Scientist: How does a nanobody grip a site that mixes greasy side chains, exposed backbone and acidic groups? The target is the bacterial large ribosomal subunit protein bL27.

Target sequence: MKIYGGQAAVAGNIIVRQRGTSHNPGENVYMGKDHTIHAKIDGVVKFEKKKDNKSFVSVVPFEA

Starting nanobody: QVQLVETGGGLVQAGGSLRLSCAASGSTSSIDVVGWFRQAPGKEREFVATITISRGYTYYADSVKGRFTISRDNGKNMVYLQMHSLKPEDTAIYYCAAGRRFRGINEDYYDYWGQGTQVTVSS

A model of the two together, with the target as the first chain:
């Protein structure tokens, strides 16, 4: 598993602008009607390719 | 204008523990994020853990989750990295780094760096 990203996210922020679904929504994100992926929560952005070579983007929450 | 000094490194047997300290001095009122990075021989420097000074929020690299704990003592301008269950692959120079606010885990987001402290884990 390879991890890309590492940027901070704030809830509501845009993570990915895309025309299609090159990146799929993973944990703690949502995709809008225009395929833009947004953070649901504050945290750290993590990109991950699954074993079928599909790309997912998630937000990993901070620990308190 | 901010100086960071790491202490606490050394030689330890696999399975052992160490606590690293990062002392900050100078114009520290502008600093809200402190993190630890490490660089093993022949490898790129990699992120280990980070904490926000104001809120105490933490984030860990997957390779150290459950074994390392970052904490802070705001009254003393100190940040600590408590390391447990150490493995030979944890051998590296450990760097303390600081920035104005949390922007993520890329080293370019941290403006101030210490000189590093060596941690060596023997099998």
């Amino acid at each position: 598993m390879k991890i890309y990203g590492g940027q901070a996210a704030v809830a509501g922020n845009i993570i990915v602008r895309q025309r299609g679904t090159s990146h799929n929504p993973g944990e703690n994100v949502y995709m809008g009607k225009d395929h833009t992926i947004h953070a649901k929560i504050d945290g750290v952005v993590k990109f991950e390719k699954k074993k079928d070579n599909k790309s997912f983007v998630s937000v990993v929450p901070f620990e308190a | 204008q901010v100086q960071l000094v790491e202490t606490g490194g050394g030689l330890v047997q696999a399975g052992g523990s160490l606590r690293l300290s990062c002392a900050a001095s100078g114009s520290t009122s502008s600093i809200d994020v402190v993190g630890w990075f490490r660089q093993a021989p022949g490898k790129e420097r990699e992120f280990v853990a980070t904490i926000t000074i104001s809120r105490g929020y933490t984030y860990y690299a997957d390779s150290v989750k459950g074994r390392f704990t970052i904490s802070r003592d705001n009254g003393k301008n100190m940040v600590y990295l408590q390391m447990h269950s150490l493995k030979p692959e944890d051998t590296a120079i450990y760097y303390c780094a600081a920035g104005r606010r949390f922007r993520g885990i890329n080293e370019d987001y941290y403006d101030y760096w210490g000189q590093g402290t060596q941690v060596t884990v023997s099998s």

Colleague: It has to cover the nonpolar surface while giving polar groups partners in place of water. All structures and binding effects here are computed, not measured, and numbering runs sequentially along each chain.

Initially, the binder's CDR2 rests Y57 on target F62 and Y59 on target V44 and V60, while its T58 hydrogen-bonds to the backbone of target E63. In CDR3, F102 covers target A8, V44 and F62, and R103 and I105 pair their backbones with target A8 and G6. Framework D62 forms a salt bridge with target K46.

Scientist: Should I prioritize the variant with T52S, Y57S and R100L?

Colleague: Yes, predicted binding rises, and it becomes the parent sequence. Binder positions 52 and 100 make no lasting target contact before or after. At 57, a ring lying on target F62 gives way to a serine that only grazes F62 and E63. These contacts don't explain the gain.

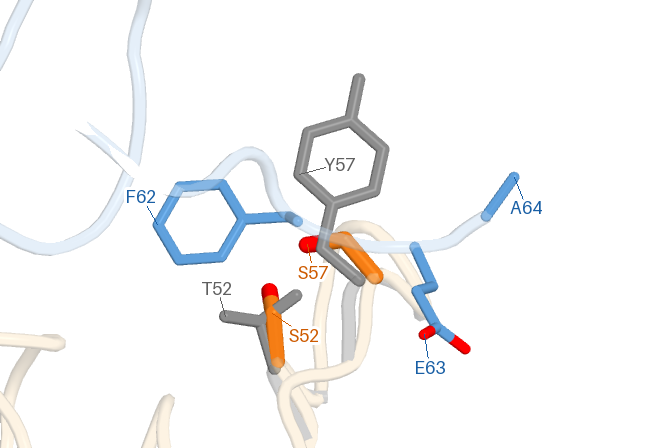
Binder mutations Y57S and T52S near target F62, E63 and A64, with old side chains gray, new ones orange and target residues blue. The close-ups each come from a single predicted structure, whose polar contacts are dashed; a bond that most other predictions lack is treated as absent in the text.

Scientist: How does predicted affinity change with G56D, R103Q and G104Q?

Colleague: It falls sharply, and no reliable pose emerges. In the parent sequence, R103 pairs with the backbone of target A8, while both glycines brush the target. Side chains replacing them may crowd the interface or strain the loops.

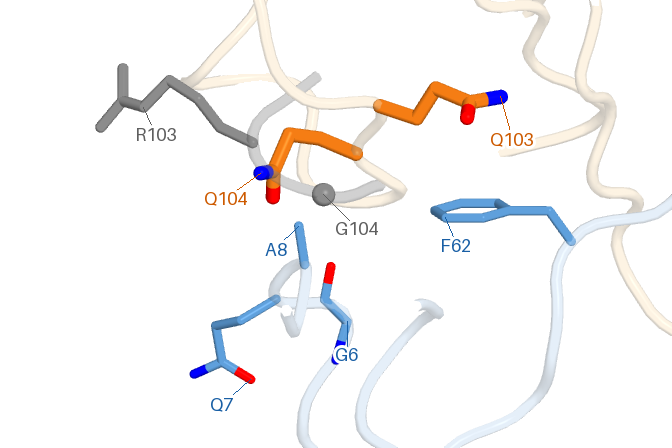
R103Q and G104Q, overlaid on the earlier pose, near target G6, Q7, A8 and F62.

Scientist: Should T58R be avoided?

Colleague: No, it boosts predicted binding and joins the parent sequence. This CDR2 position keeps its backbone pairing with target E63, while its other hydrogen bond moves from the E63 backbone to that of A64. Binder S57 also settles against target F62. The longer side chain plausibly reaches the target's tail better.

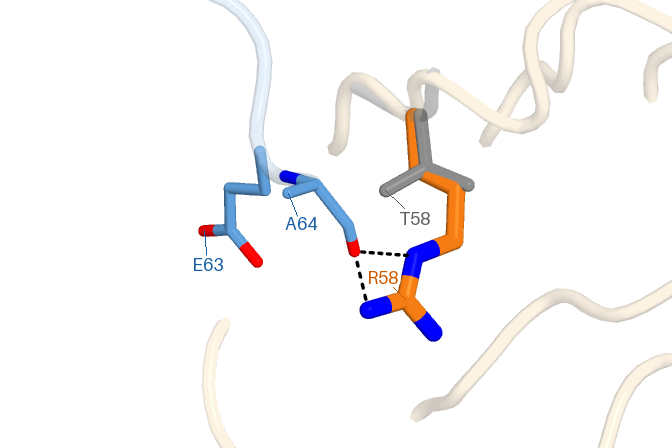
T58R beside target E63 and A64.

Scientist: Is F102L worth synthesizing for tighter binding?

Colleague: Probably not; predicted binding looks about the same, so the parent sequence stays. Leucine keeps the contact with target F62 but gives up A8 and V44, suggesting that the ring's extra reach adds little here.

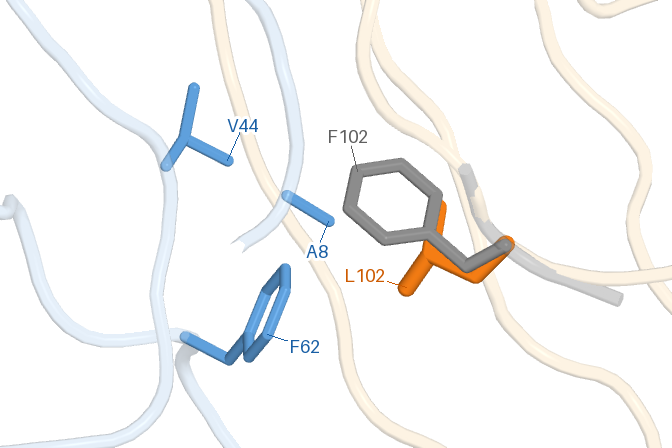
F102L beside target A8, V44 and F62.

Scientist: Does the variant with G56Y, R103S and G104H gain or lose affinity?

Colleague: It loses a great deal in the prediction, and its placement is uncertain. Rings replace the glycines that skim target E63 and A64, and G6 through A8. Again, those turns may need glycine's small size or flexibility, though losing R103 could also matter.

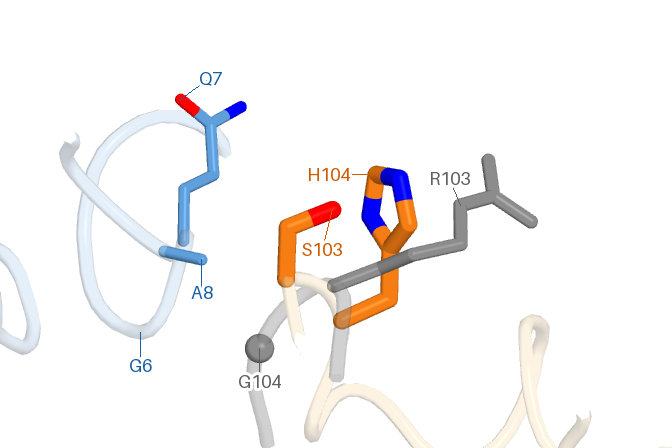
R103S and G104H, overlaid on the earlier pose, near target G6, Q7 and A8.

Scientist: Should I prioritize S57Y, Y59M and R103S together?

Colleague: No, predicted binding drops steeply. Yet Y57 adds a hydrogen bond to target D42, M59 still covers target V44, V60 and F62, and S103 keeps the backbone bond to A8. With so much retained, the contacts leave the loss unexplained.

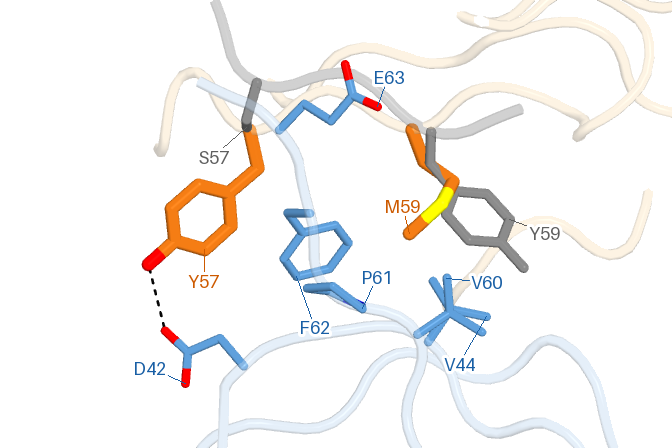
Y59M and S57Y near target D42, V44, V60 and F62.

Scientist: What happens to predicted affinity with G56Y, Y59I and Y109N?

Colleague: It falls. I59 holds target V44 and F62 but loses V60, so it may fill that nonpolar patch less well than tyrosine. Y56 hardly meets the target. New contacts, including CDR3's N109 bonding to target Q7 and binder R55 forming a salt bridge with target D42, apparently don't compensate.

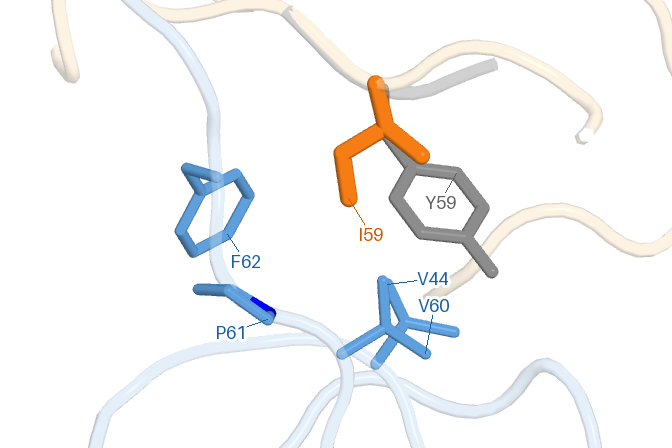
Y59I against target V44, V60 and F62.

Scientist: Should I avoid combining Y59M, R103W and G104Y?

Colleague: Yes, modelled binding drops heavily, leaving no trustworthy pose. The variant removes the ring over target V44, V60 and F62 and puts bulky residues where CDR3 meets target A8. Either change could disturb the fit.

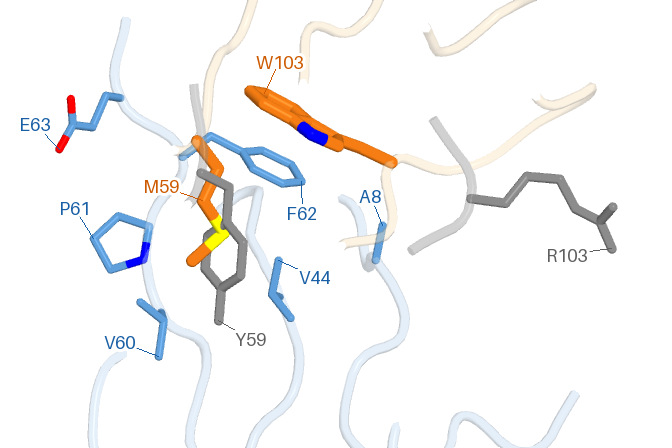
Y59M and R103W near target A8, V44, V60 and F62.

Scientist: Is a variant with S57Y, Y59S and I105N worth making?

Colleague: No, it is predicted to bind far worse, with no clear docking position. Y59 covered the target's valines and I105 lay against target G6. Making both smaller or more polar probably sacrifices nonpolar burial.

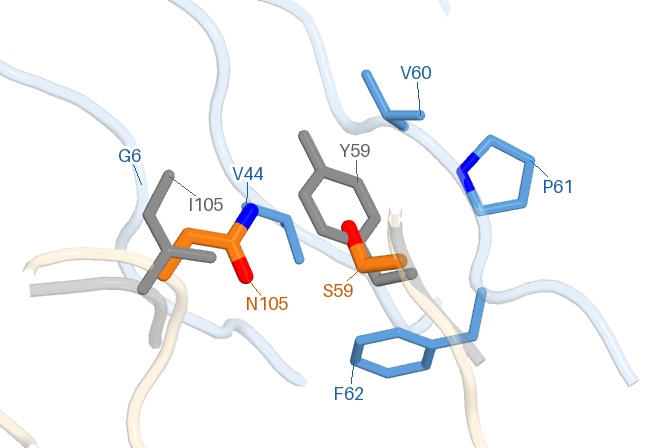
I105N and Y59S near target G6, V44, V60 and F62.

Scientist: Do S57G, Y59F and I105A gain or lose affinity?

Colleague: They lose much of it in the model, and the pose is unresolved. F59 retains a ring, but the side chains that met target F62 from 57 and G6 from 105 are removed or shortened. The missing tyrosine hydroxyl therefore can't be singled out.

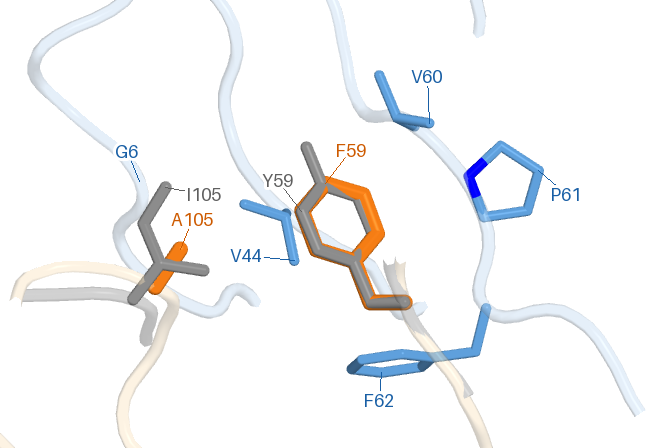
Y59F and I105A near target G6, V44, V60 and F62.

Scientist: Should I prioritize S57G, Y59A and F102I?

Colleague: No, predicted binding falls a long way, without a dependable pose. All three original residues touched target F62, and shrinking them together likely strips away too much of its cover.

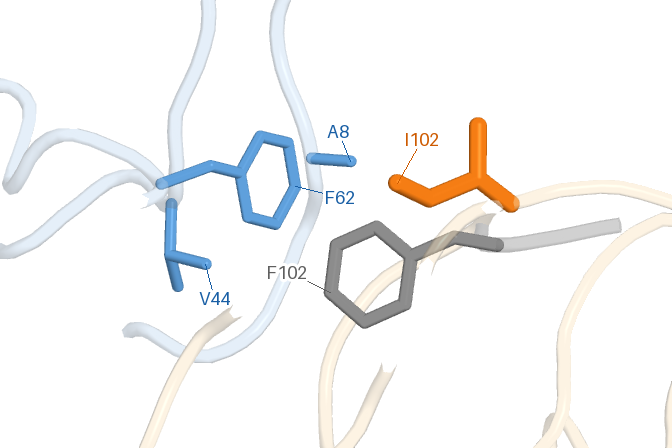
F102I near target A8, V44 and F62.

Scientist: How does predicted affinity respond to S57Y, R58W and F102L?

Colleague: It rises, making this the new parent sequence. Y57 hydrogen-bonds to target D42 and lies against D42, F62 and A64. W58 keeps the backbone pairing with target E63, trades the bond to A64 for another to E63, and rests against both. L102 retains only F62.

Elsewhere, binder I105 reaches target V44 and N106 bonds to the backbone of target G5, while the salt bridge from binder D62 to target K46 disappears. Aromatics offering both a broad face and a hydrogen-bond donor seem to suit this acidic edge, though no mutation earns the credit alone.

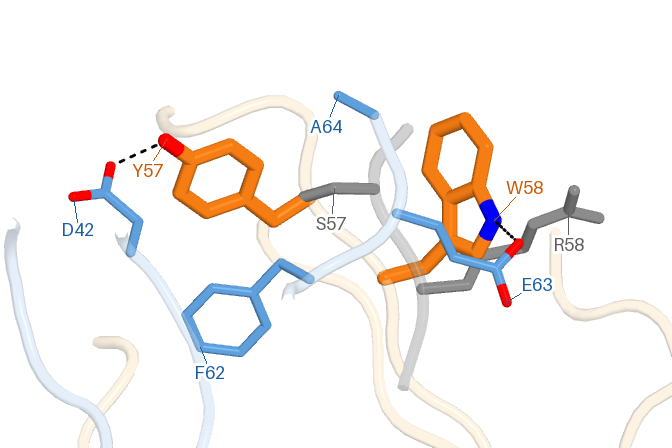
R58W and S57Y beside target D42, F62, E63 and A64.

Scientist: Should R55A, R103W and Y109W be avoided as a set?

Colleague: Yes, computed binding drops sharply, and no convincing pose remains. Alanine cannot make R55's salt bridge with target D42, and the tryptophans add bulk where R103 met target A8 and Y109 rested on Q7. Lost charge or crowding could be responsible.

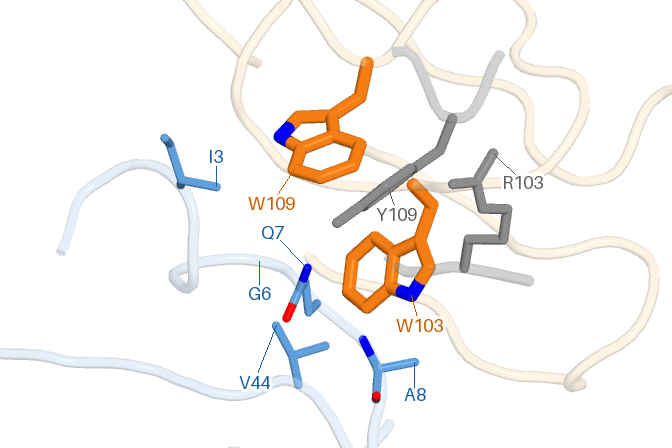
R103W and Y109W near target G6, Q7 and A8.

Scientist: Is the W58I, L102F and Y109D variant worth synthesizing?

Colleague: No, it is expected to bind much worse. I58 keeps the backbone pairing but loses the extra bond to target E63 and the contact with A64. Binder Y57 also leaves A64, and D109 only grazes target G6 and Q7. F102 reaching target A8 and the restored salt bridge to target K46 apparently cannot offset that.

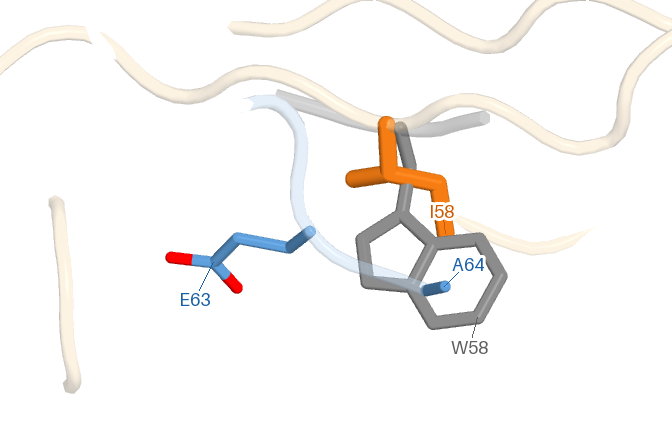
W58I beside target E63 and A64.

Scientist: Does combining Y57A, W58I and N106L gain or lose affinity?

Colleague: It loses predicted affinity, although the bridge to target K46 returns. A57 keeps only target F62, and I58 again gives up A64 and a bond to E63. L106 exchanges the hydrogen bond to target G5 for contact with G6. Nonpolar replacements seem to leave these polar groups poorly served.

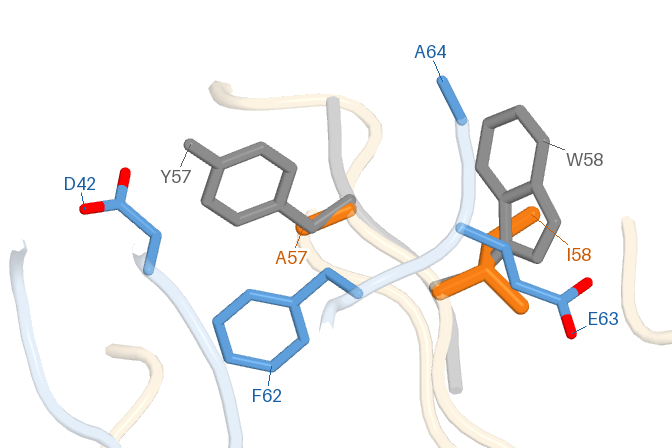
W58I and Y57A near target D42, F62, E63 and A64.

Scientist: Should I prioritize Y57F?

Colleague: No, predicted binding falls steeply. The ring still meets target F62 and A64, but its hydrogen bond and packing with D42 are gone. Only the hydroxyl differs, which suggests that it anchors the ring in this parent sequence.

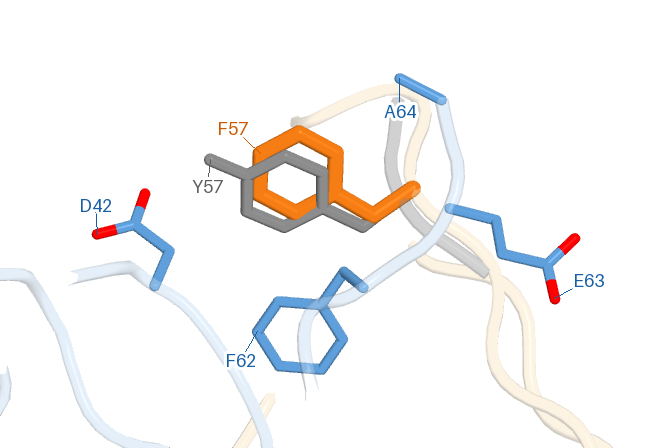
Y57F beside target D42, F62, E63 and A64.

Scientist: What is the predicted effect of G56Q, Y57S and Y109F?

Colleague: Affinity falls sharply in the model. Q56 skims the target as glycine did, and F109 stays on target Q7, but S57 loses D42 and only brushes F62, E63 and A64. That is the likeliest cause, although serine was tolerated earlier with different neighbors.

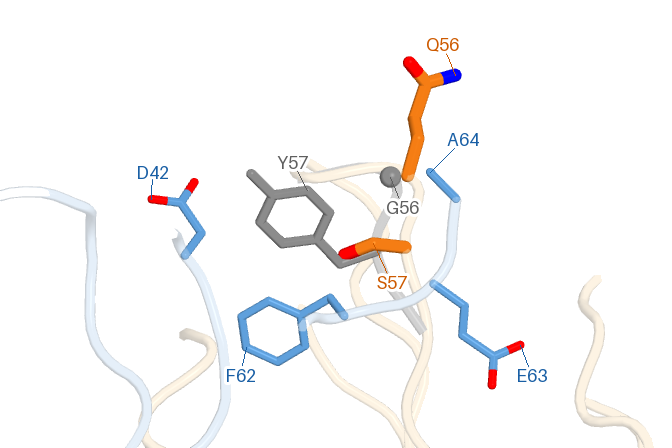
Y57S and G56Q near target D42, F62, E63 and A64.

Scientist: Which design comes out best overall?

Colleague: The one differing from the start by T52S, T58W, R100L and F102L. It is predicted to bind far better, with a confidently modelled interface.

Final sequence: QVQLVETGGGLVQAGGSLRLSCAASGSTSSIDVVGWFRQAPGKEREFVATISISRGYWYYADSVKGRFTISRDNGKNMVYLQMHSLKPEDTAIYYCAAGLRLRGINEDYYDYWGQGTQVTVSS

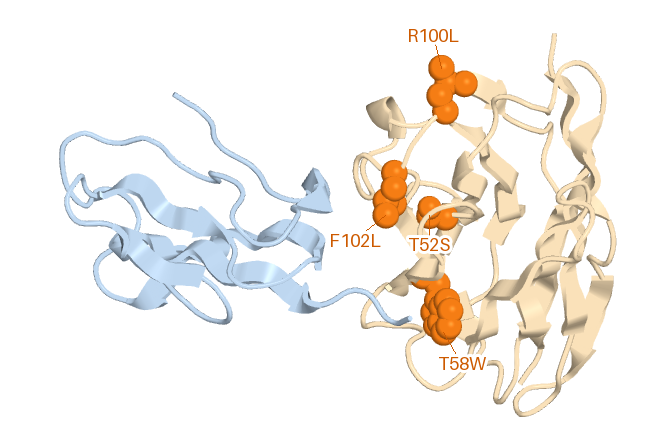
The whole final complex, with the target pale blue, the binder pale orange and side chains that differ from the start as orange spheres.

Scientist: What does this target want from a binder?

Colleague: The predictions favor an aromatic CDR2: Y57 donating a hydrogen bond to target D42, W58 lying along E63 and A64, and Y59 covering V44, V60 and F62. Binder R55 and K65 supply positive charges for target D42 and E63. In CDR3, leucine or phenylalanine serves at 102, R103 and I105 pair with the target's backbone, N106 bonds to target G5, and Y109 rests on Q7. The salt bridge to target K46 appears dispensable.

The clearest thing to avoid is phenylalanine in place of Y57. Replacing binder G56, Y59, R103, G104 or I105 also always lowers predicted binding, but only combinations test those positions, so each one's share remains uncertain.